# Mutating a nanobody against a mobilization protein

The target was the mobilization protein of a Gemmatimonadota bacterium.

Target sequence: MPRRTTTKLLRLHPEELARIAARAQACGQTPARFIRETALGATPKARQHLDAESVLRTLGRLGRSLEQAARLARSRGDAVLAQRLADALEGHTALVDQVVHDGRPRSRRTSR

Starting nanobody, numbered sequentially like the target: EVQLVESGGGLVQAGGSLRLSCVASGITIGDSWMAWYRQPPGNERDWVATIFATIIRYADSVKGRFTVSRDNAKNTLYLQMNSLEPEDTATYYCWDLFNFIWGQGTLVTVSS

Computed backbone of the complex, before any changes:
């Protein structure tokens, strides 16, 4: 990338600067970079900062729903659907086990 | 309040067996997504086994030697460990995904 050699000053209200800085931070960018890229028509993506606990709670709820669907299919006698849902649940469980391993906090204490 | 208490750890010779218990309170273990993890001395915590509904999964390193089961009347999760090897030496923890709670652990030492 060529060096940038031109500077422009922007006057902003403190609230405007705070909002711009917050949006830039969400994208992992400095305010200056965020302003420049947005003005050039880029759509900066928010940096994906997923809390591991939040992800695992969501995956847990999905797993519970999937298990309930599998139970319903079994109770209706739909063996093909029940097997498909059981297979999906096993794959989902495998994913969750890996996420717990990779993303758990370093020094998690017991619940209060 | 949810609590998990592991017990049954101890010193055992290679080739021996132990049965670990995880007694739960504040949850119904049969409705829970539970797992066993272990932390070898000086190493990261590794996944051992998971039980959720009809799904039971094992790490490759313990498959065929370890068995997870539960006793709903006693609200207790078990880990039966057979053909123990020195590599199985670790602190063993039970884990409840839905409530994000670990037990305090029980130490298993396997001597050669």
């Amino acid at each position: 990338m060529p060096r940038r050699t031109t500077t422009k000053l922007l006057r902003l209200h403190p609230e405007e600067l705070a909002r711009i800085a917050a949006r830039a931070q969400a994208c992992g960018q400095t305010p200056a970079r965020f302003i420049r890229e947005t003005a050039l028509g880029a759509t900066p993506k928010a940096r994906q900062h997923l809390d591991a606990e939040s992800v695992l709670r969501t995956l847990g709820r999905l797993g519970r729903s999937l298990e309930q669907a599998a139970r319903l299919a079994r109770s209706r006698g739909d063996a093909v659907l029940a097997q498909r849902l059981a297979d999906a649940l096993e794959g989902h469980t495998a994913l969750v086990d890996q996420v717990v391993h990779d993303g758990r906090p370093r020094s998690r204490r017991t619940s209060r | 309040e949810v609590q998990l208490v592991e017990s049954g750890g101890g010193l055992v010779q290679a080739g021996g067996s132990l049965r670990l218990s995880c007694v739960a309170s504040g949850i119904t273990i049969g409705d829970s997504w539970m797992a066993w993890y272990r932390q070898p001395p000086g190493n990261e915590r590794d996944w051992v086994a998971t039980i959720f509904a009809t799904i039971i999964r094992y790490a490759d390193s313990v498959k065929g030697r370890f068995t997870v089961s539960r006793d709903n009347a006693k609200n207790t999760l078990y880990l039966q460990m057979n053909s123990l090897e020195p590599e199985d030496t670790a602190t063993y923890y039970c884990w409840d995904l839905f409530n994000f709670i670990w037990g305090q652990g029980t130490l298993v030492t396997v001597s050669s």

All structures and outcomes here were computed by modelling and comparing interfaces, and none was measured.

1. Binder phenylalanine 52, which lay in CDR2 against target Gly63, Glu67 and Leu89, was changed to tyrosine. The mutant underperformed the starting design in silico. Tyr52 kept Glu67 and Leu89 but lost Gly63, while binder Phe98 gained a backbone hydrogen bond to target Arg57. This mixed exchange did not explain the result.

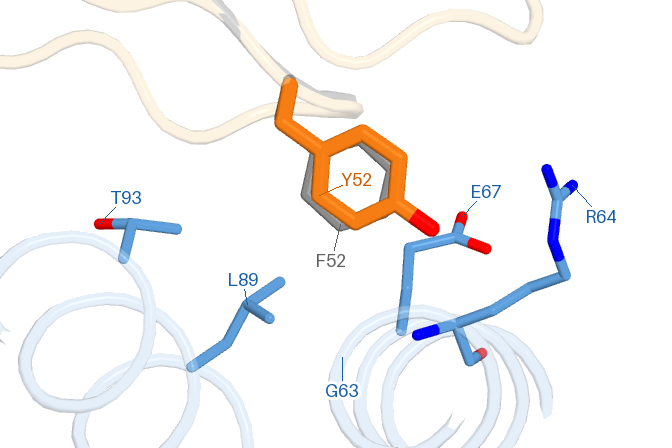
Phenylalanine 52 (gray) to tyrosine (orange), with target residues including Gly63, Glu67 and Leu89 in blue. These views use one predicted model apiece and draw its polar contacts as dashes; only those that persist from model to model count as bonds in the text.

2. Phenylalanine 98 to tyrosine altered a CDR3 ring resting on target Gly60 and Arg64. It was predicted to be harmful. Tyr98 kept both contacts and hydrogen-bonded to the Gly60 backbone, but binder Trp33 lost target Gly63. Accommodating the hydroxyl may have disturbed neighboring packing.

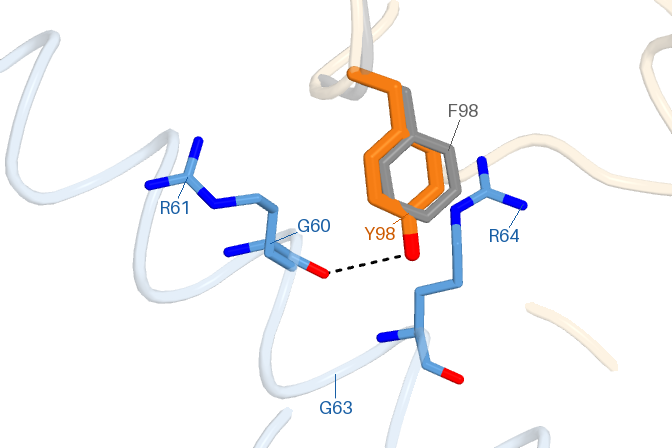
Phenylalanine 98 to tyrosine near target Gly60 and Arg64, overlaid in the mutant's pose.

3. Phenylalanine 52 to isoleucine replaced the ring beside target Gly63, Glu67 and Leu89 with a branched side chain. This underperformed in silico. The binder shifted, bringing Ile52 onto target Thr93 and Val96 and its own Trp33 onto Glu67 and Leu89. The ring had probably helped position CDR2.

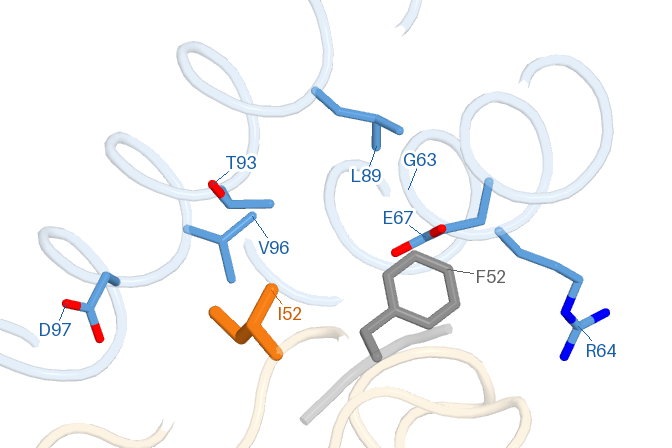
Phenylalanine 52 to isoleucine, with target Glu67, Leu89, Thr93 and Val96.

4. Alanine 53 to serine came with phenylalanine 100 to arginine. The alanine had touched target Glu67, and the phenylalanine target Glu53, Leu56 and Arg57. The pair outperformed the start in silico and became the working design. Ser53 added a hydrogen bond to Glu67. Arg100 formed a salt bridge with Glu53 but sat near the target's like-charged Arg57, and binder Leu97 lost target Leu56. Either new polar interaction could have contributed.

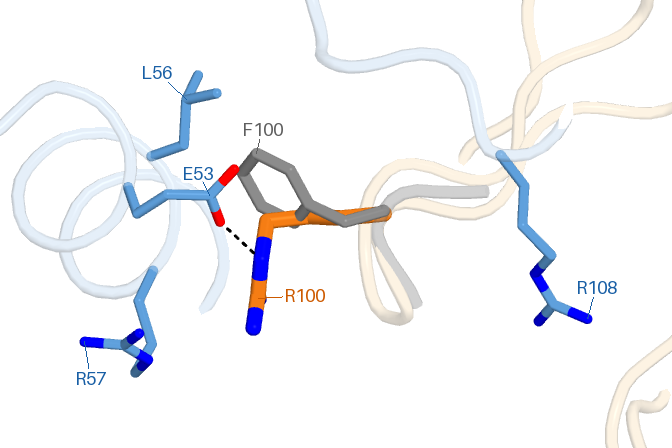
Phenylalanine 100 to arginine, with target Glu53, Leu56 and Arg57.

5. Tryptophan 33 to arginine was combined with isoleucine 55 to threonine. Trp33, in CDR1, had spanned target Gly60, Gly63, His92, Thr93 and Val96, while Ile55, in CDR2, had met Leu89, Glu90 and Thr93. The combination was predicted to be very harmful. The binder could not be placed reliably, perhaps because hydrophobic packing was lost at one or both sites.

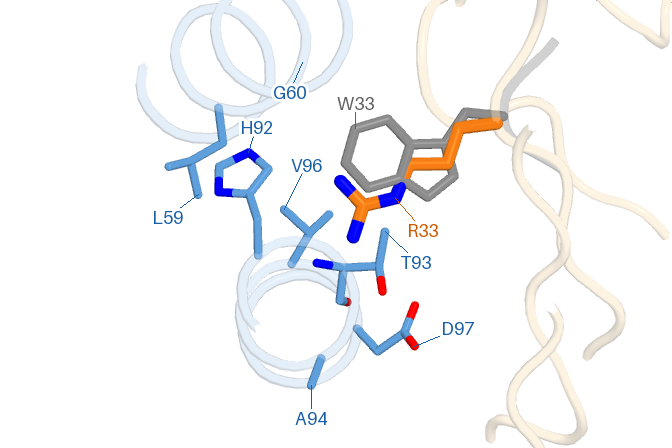
Tryptophan 33 to arginine, overlaid in the earlier pose near target Gly60, His92 and Val96.

6. Arginine 100 to proline replaced the CDR3 residue that paired with target Glu53. The mutant underperformed badly in silico. Pro100 still touched Glu53, without a salt bridge, and binder Leu97 regained target Leu56. Proline restricts the backbone and has little reach, which may have mattered more than the lost charge.

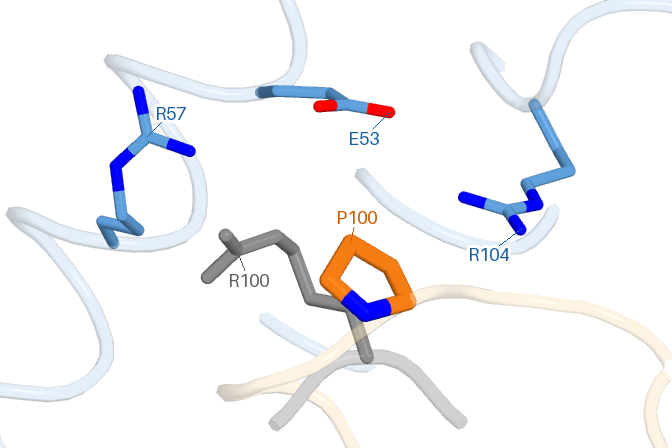
Arginine 100 to proline, with target Glu53, Arg57 and Arg104.

7. Serine 53 to proline changed the CDR2 residue hydrogen-bonded to target Glu67. It was predicted to be severely harmful, and no dependable binding arrangement emerged. Proline cannot donate that hydrogen bond and might also have distorted the loop.

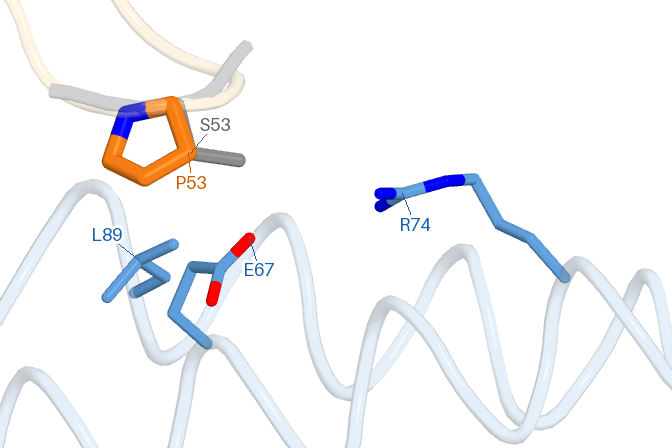
Serine 53 to proline, overlaid in the earlier pose near target Glu67, Arg74 and Leu89.

8. Isoleucine 55 to valine accompanied leucine 97 to tyrosine. Ile55 had contacted target Leu89, Glu90 and Thr93, and Leu97, in CDR3, target Val96. In silico, this mutant greatly underperformed the working design. The binder docked differently, with Val55 on target Val96, Asp97 and Val100, and Tyr97 hydrogen-bonded to the backbone of target Gly103. The bulkier tyrosine may not have fitted the old site, though the two effects could not be separated.

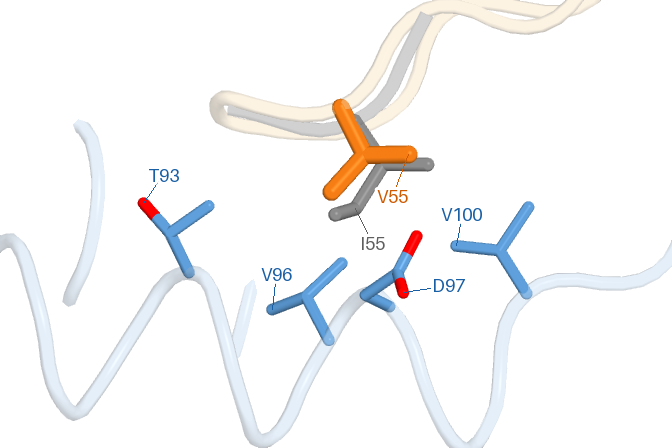
Isoleucine 55 to valine near target Val96, Asp97 and Val100, overlaid in the mutant's pose.

9. Phenylalanine 52 to leucine put another hydrophobic residue opposite target Gly63, Glu67 and Leu89. The mutation was predicted to be very harmful and left the binder's placement uncertain. Hydrophobicity alone apparently could not substitute for a flat ring.

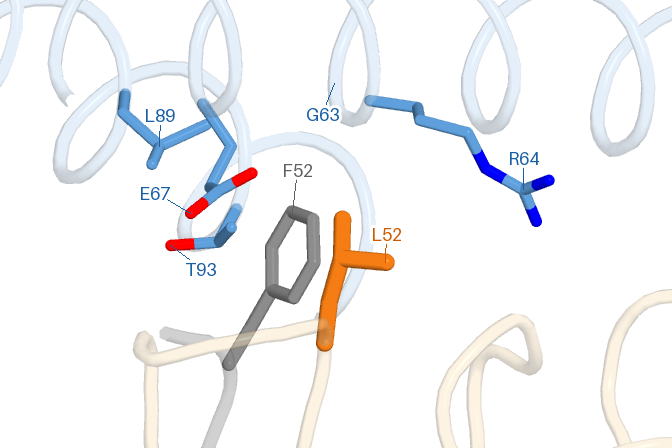
Phenylalanine 52 to leucine, with target Gly63, Glu67 and Leu89.

10. Tryptophan 33 to arginine was made alone, replacing the ring that covered target Gly60, Gly63, His92, Thr93 and Val96. It underperformed heavily in silico, again without a reliable pose, so this mutation sufficed to disrupt the modelled interface. Glycines leave a shallow patch on a helix, which probably suited a broad ring far better than a flexible, charged chain.

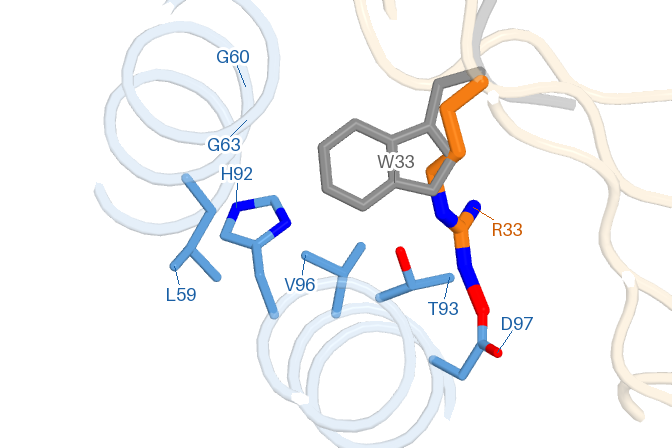
Tryptophan 33 to arginine, with target Gly60, Gly63, His92 and Val96.

11. Phenylalanine 52 to arginine introduced a positive charge where the ring had met target Gly63, Glu67 and Leu89. This was predicted to be strongly harmful, and the complex was poorly defined. Any attraction to Glu67 seemingly failed to repay the lost aromatic packing.

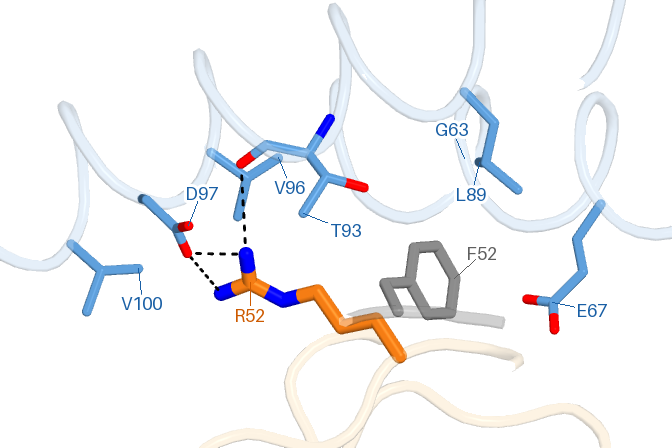
Phenylalanine 52 to arginine, with target Gly63, Glu67 and Leu89.

12. Leucine 97 to lysine changed the CDR3 side chain lying against target Val96. The mutant underperformed in silico. The binder adopted another pose, in which Lys97 found no lasting partner. Burying a charge against valine would likely have been costly.

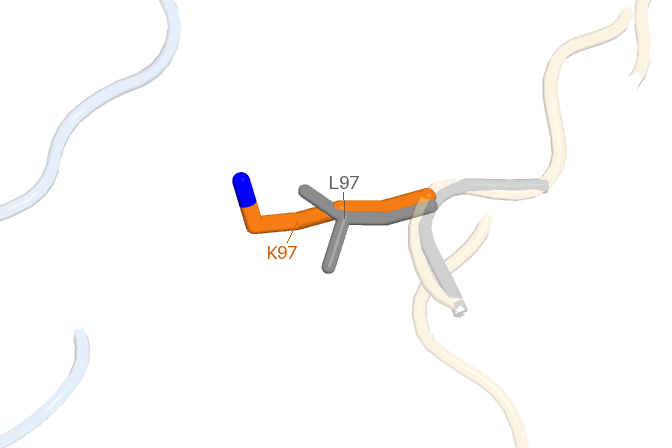
Leucine 97 to lysine, overlaid in the mutant's pose, with no target residue close enough to draw.

13. Threonine 50 to serine removed a methyl group from a CDR2 residue that both touched and hydrogen-bonded to target Asp97. The change was predicted to be harmful. Ser50 kept the bond but lost the packing, while binder Glu44 picked up target Arg106. The methyl group probably helped fill the interface.

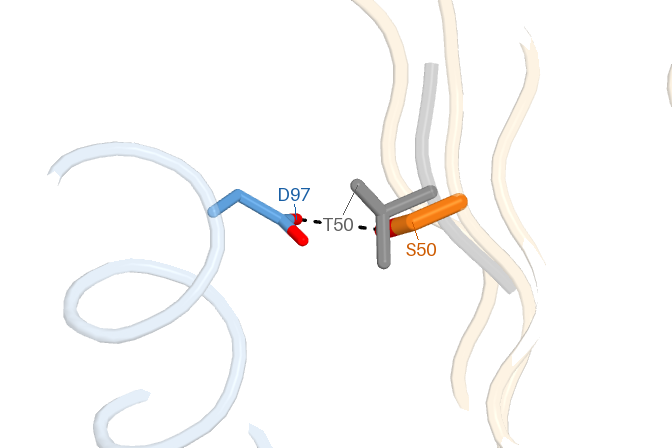
Threonine 50 to serine, with target Asp97.

14. Tryptophan 95 to tyrosine altered a CDR3 residue that only grazed target Val100. It underperformed by a wide margin in silico. The binder sat differently, and Tyr95 made no persistent target contact. So slight an original contact could hardly explain this, but the tryptophan may have supported the binder's own structure.

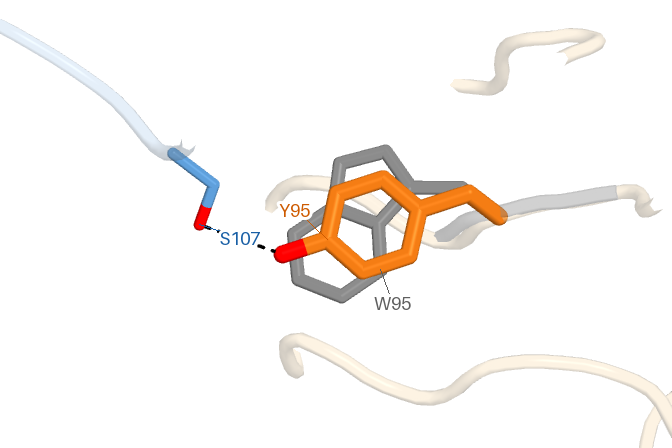
Tryptophan 95 to tyrosine near target Ser107, overlaid in the mutant's pose.

15. Tryptophan 95 to asparagine was paired with isoleucine 101 to arginine, also in CDR3. Trp95 had brushed target Val100, while Ile101 had no regular partner. The pair was predicted to be harmful. Neither new residue engaged the target consistently, and the pose shifted. Binder Tyr37 and Trp47 reached target His101, while Tyr37 lost target Val100 and binder Phe98 lost target Arg64. The effect therefore seemed indirect.

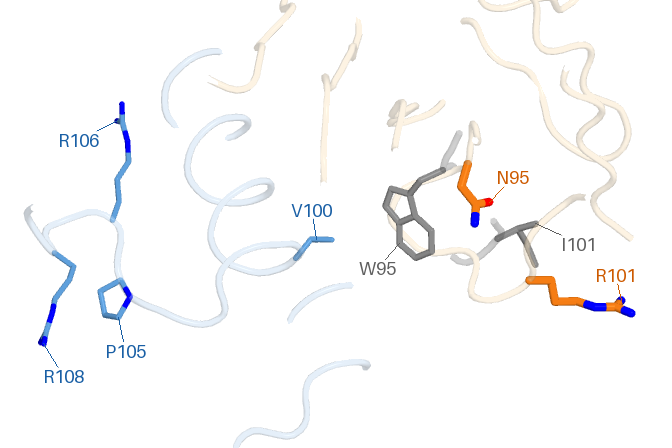
Tryptophan 95 to asparagine and isoleucine 101 to arginine, with target Val100, Pro105, Arg106 and Arg108.

16. Arginine 100 to leucine replaced the residue that bridged to target Glu53 while lying close to target Arg57. The mutant outperformed the working design in silico and took its place, retaining Ser53. Leu100 nestled against target Glu53, Leu56 and Arg57. Restored packing and relief from charge repulsion probably outweighed the lost salt bridge.

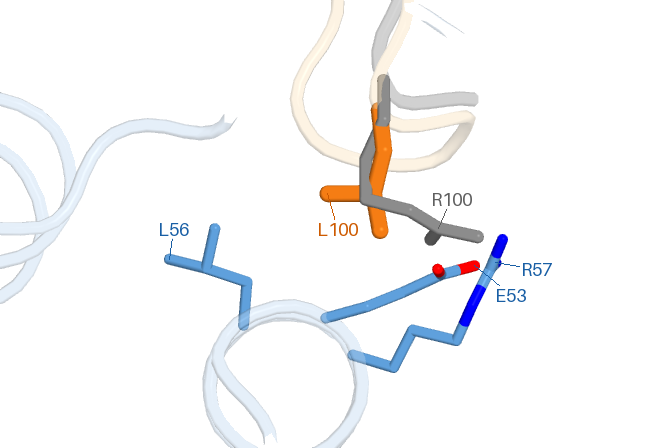
Arginine 100 to leucine, with target Glu53, Leu56 and Arg57.

17. Isoleucine 55 to lysine came with phenylalanine 98 to tryptophan. Ile55 had rested by target Leu89 and Glu90, and Phe98 on target Gly60 and Arg64. Together they were predicted to be very harmful, yielding no trustworthy pose. Charge beside Leu89, extra bulk beside Gly60, or both could have been responsible.

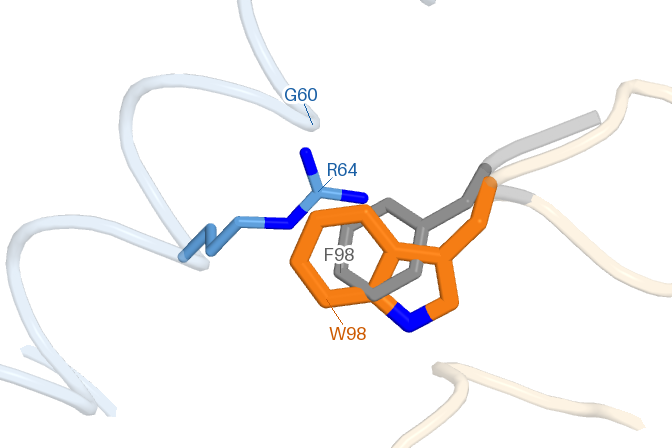
Phenylalanine 98 to tryptophan, overlaid in the earlier pose near target Gly60 and Arg64.

18. Phenylalanine 52 to tyrosine, at the contact with target Gly63, Glu67 and Leu89, was repeated in the binder now carrying Ser53 and Leu100. This time it was predicted to be helpful and was kept. Tyr52 again held only Glu67 and Leu89, but binder Arg57 gained hydrogen bonds to the side chain and backbone of target Thr93. The intervening mutations may have let CDR2 settle differently around the same substitution.

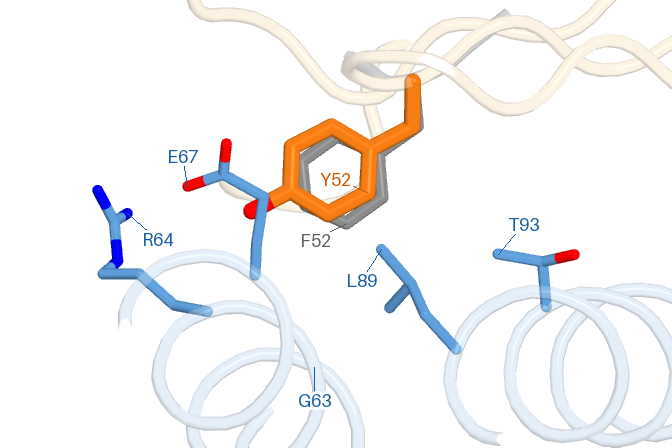
Phenylalanine 52 to tyrosine, with target Glu67, Leu89 and Thr93.

That mutant was the best overall and far outperformed the start in silico. It carried phenylalanine 52 to tyrosine, alanine 53 to serine and phenylalanine 100 to leucine, and its interface was predicted with confidence.

Final sequence: EVQLVESGGGLVQAGGSLRLSCVASGITIGDSWMAWYRQPPGNERDWVATIYSTIIRYADSVKGRFTVSRDNAKNTLYLQMNSLEPEDTATYYCWDLFNLIWGQGTLVTVSS

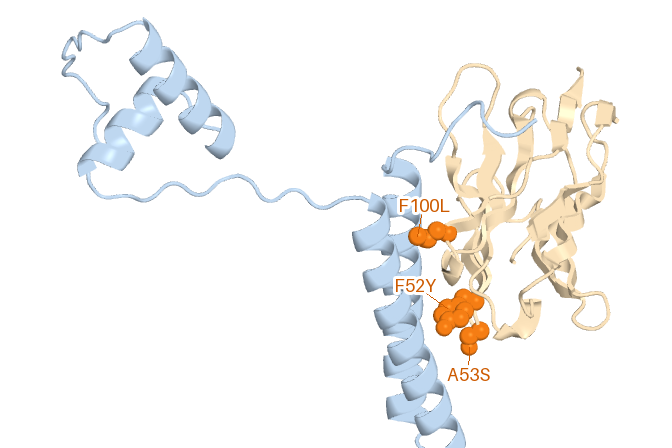
The final complex, with the target pale blue, the binder pale orange and the mutated side chains as orange spheres.

Overall, the predictions favored aromatic binder residues laid against the target's helices: Trp33 over the patch around Gly60, Gly63 and Val96, Phe98 on Gly60 and Arg64, and a ring at position 52 against Glu67 and Leu89. Tyrosine was preferred there only once Ser53 and Leu100 were present. They also favored hydrophobic side chains around these rings, with Ile55 by target Leu89, Leu97 on target Val96, and an uncharged Leu100 between target Glu53 and Arg57.

Polar contacts completed the modelled interface. Binder Ser53 bonded to target Glu67, though its contribution was never isolated, and binder Tyr37, Trp47, Thr50 and Arg57 converged on target Asp97. The predictions argued against positive charge at binder positions 33, 52 and 97, proline at 53 or 100, trimming Thr50, and replacing Trp95, despite how little of the target it touched.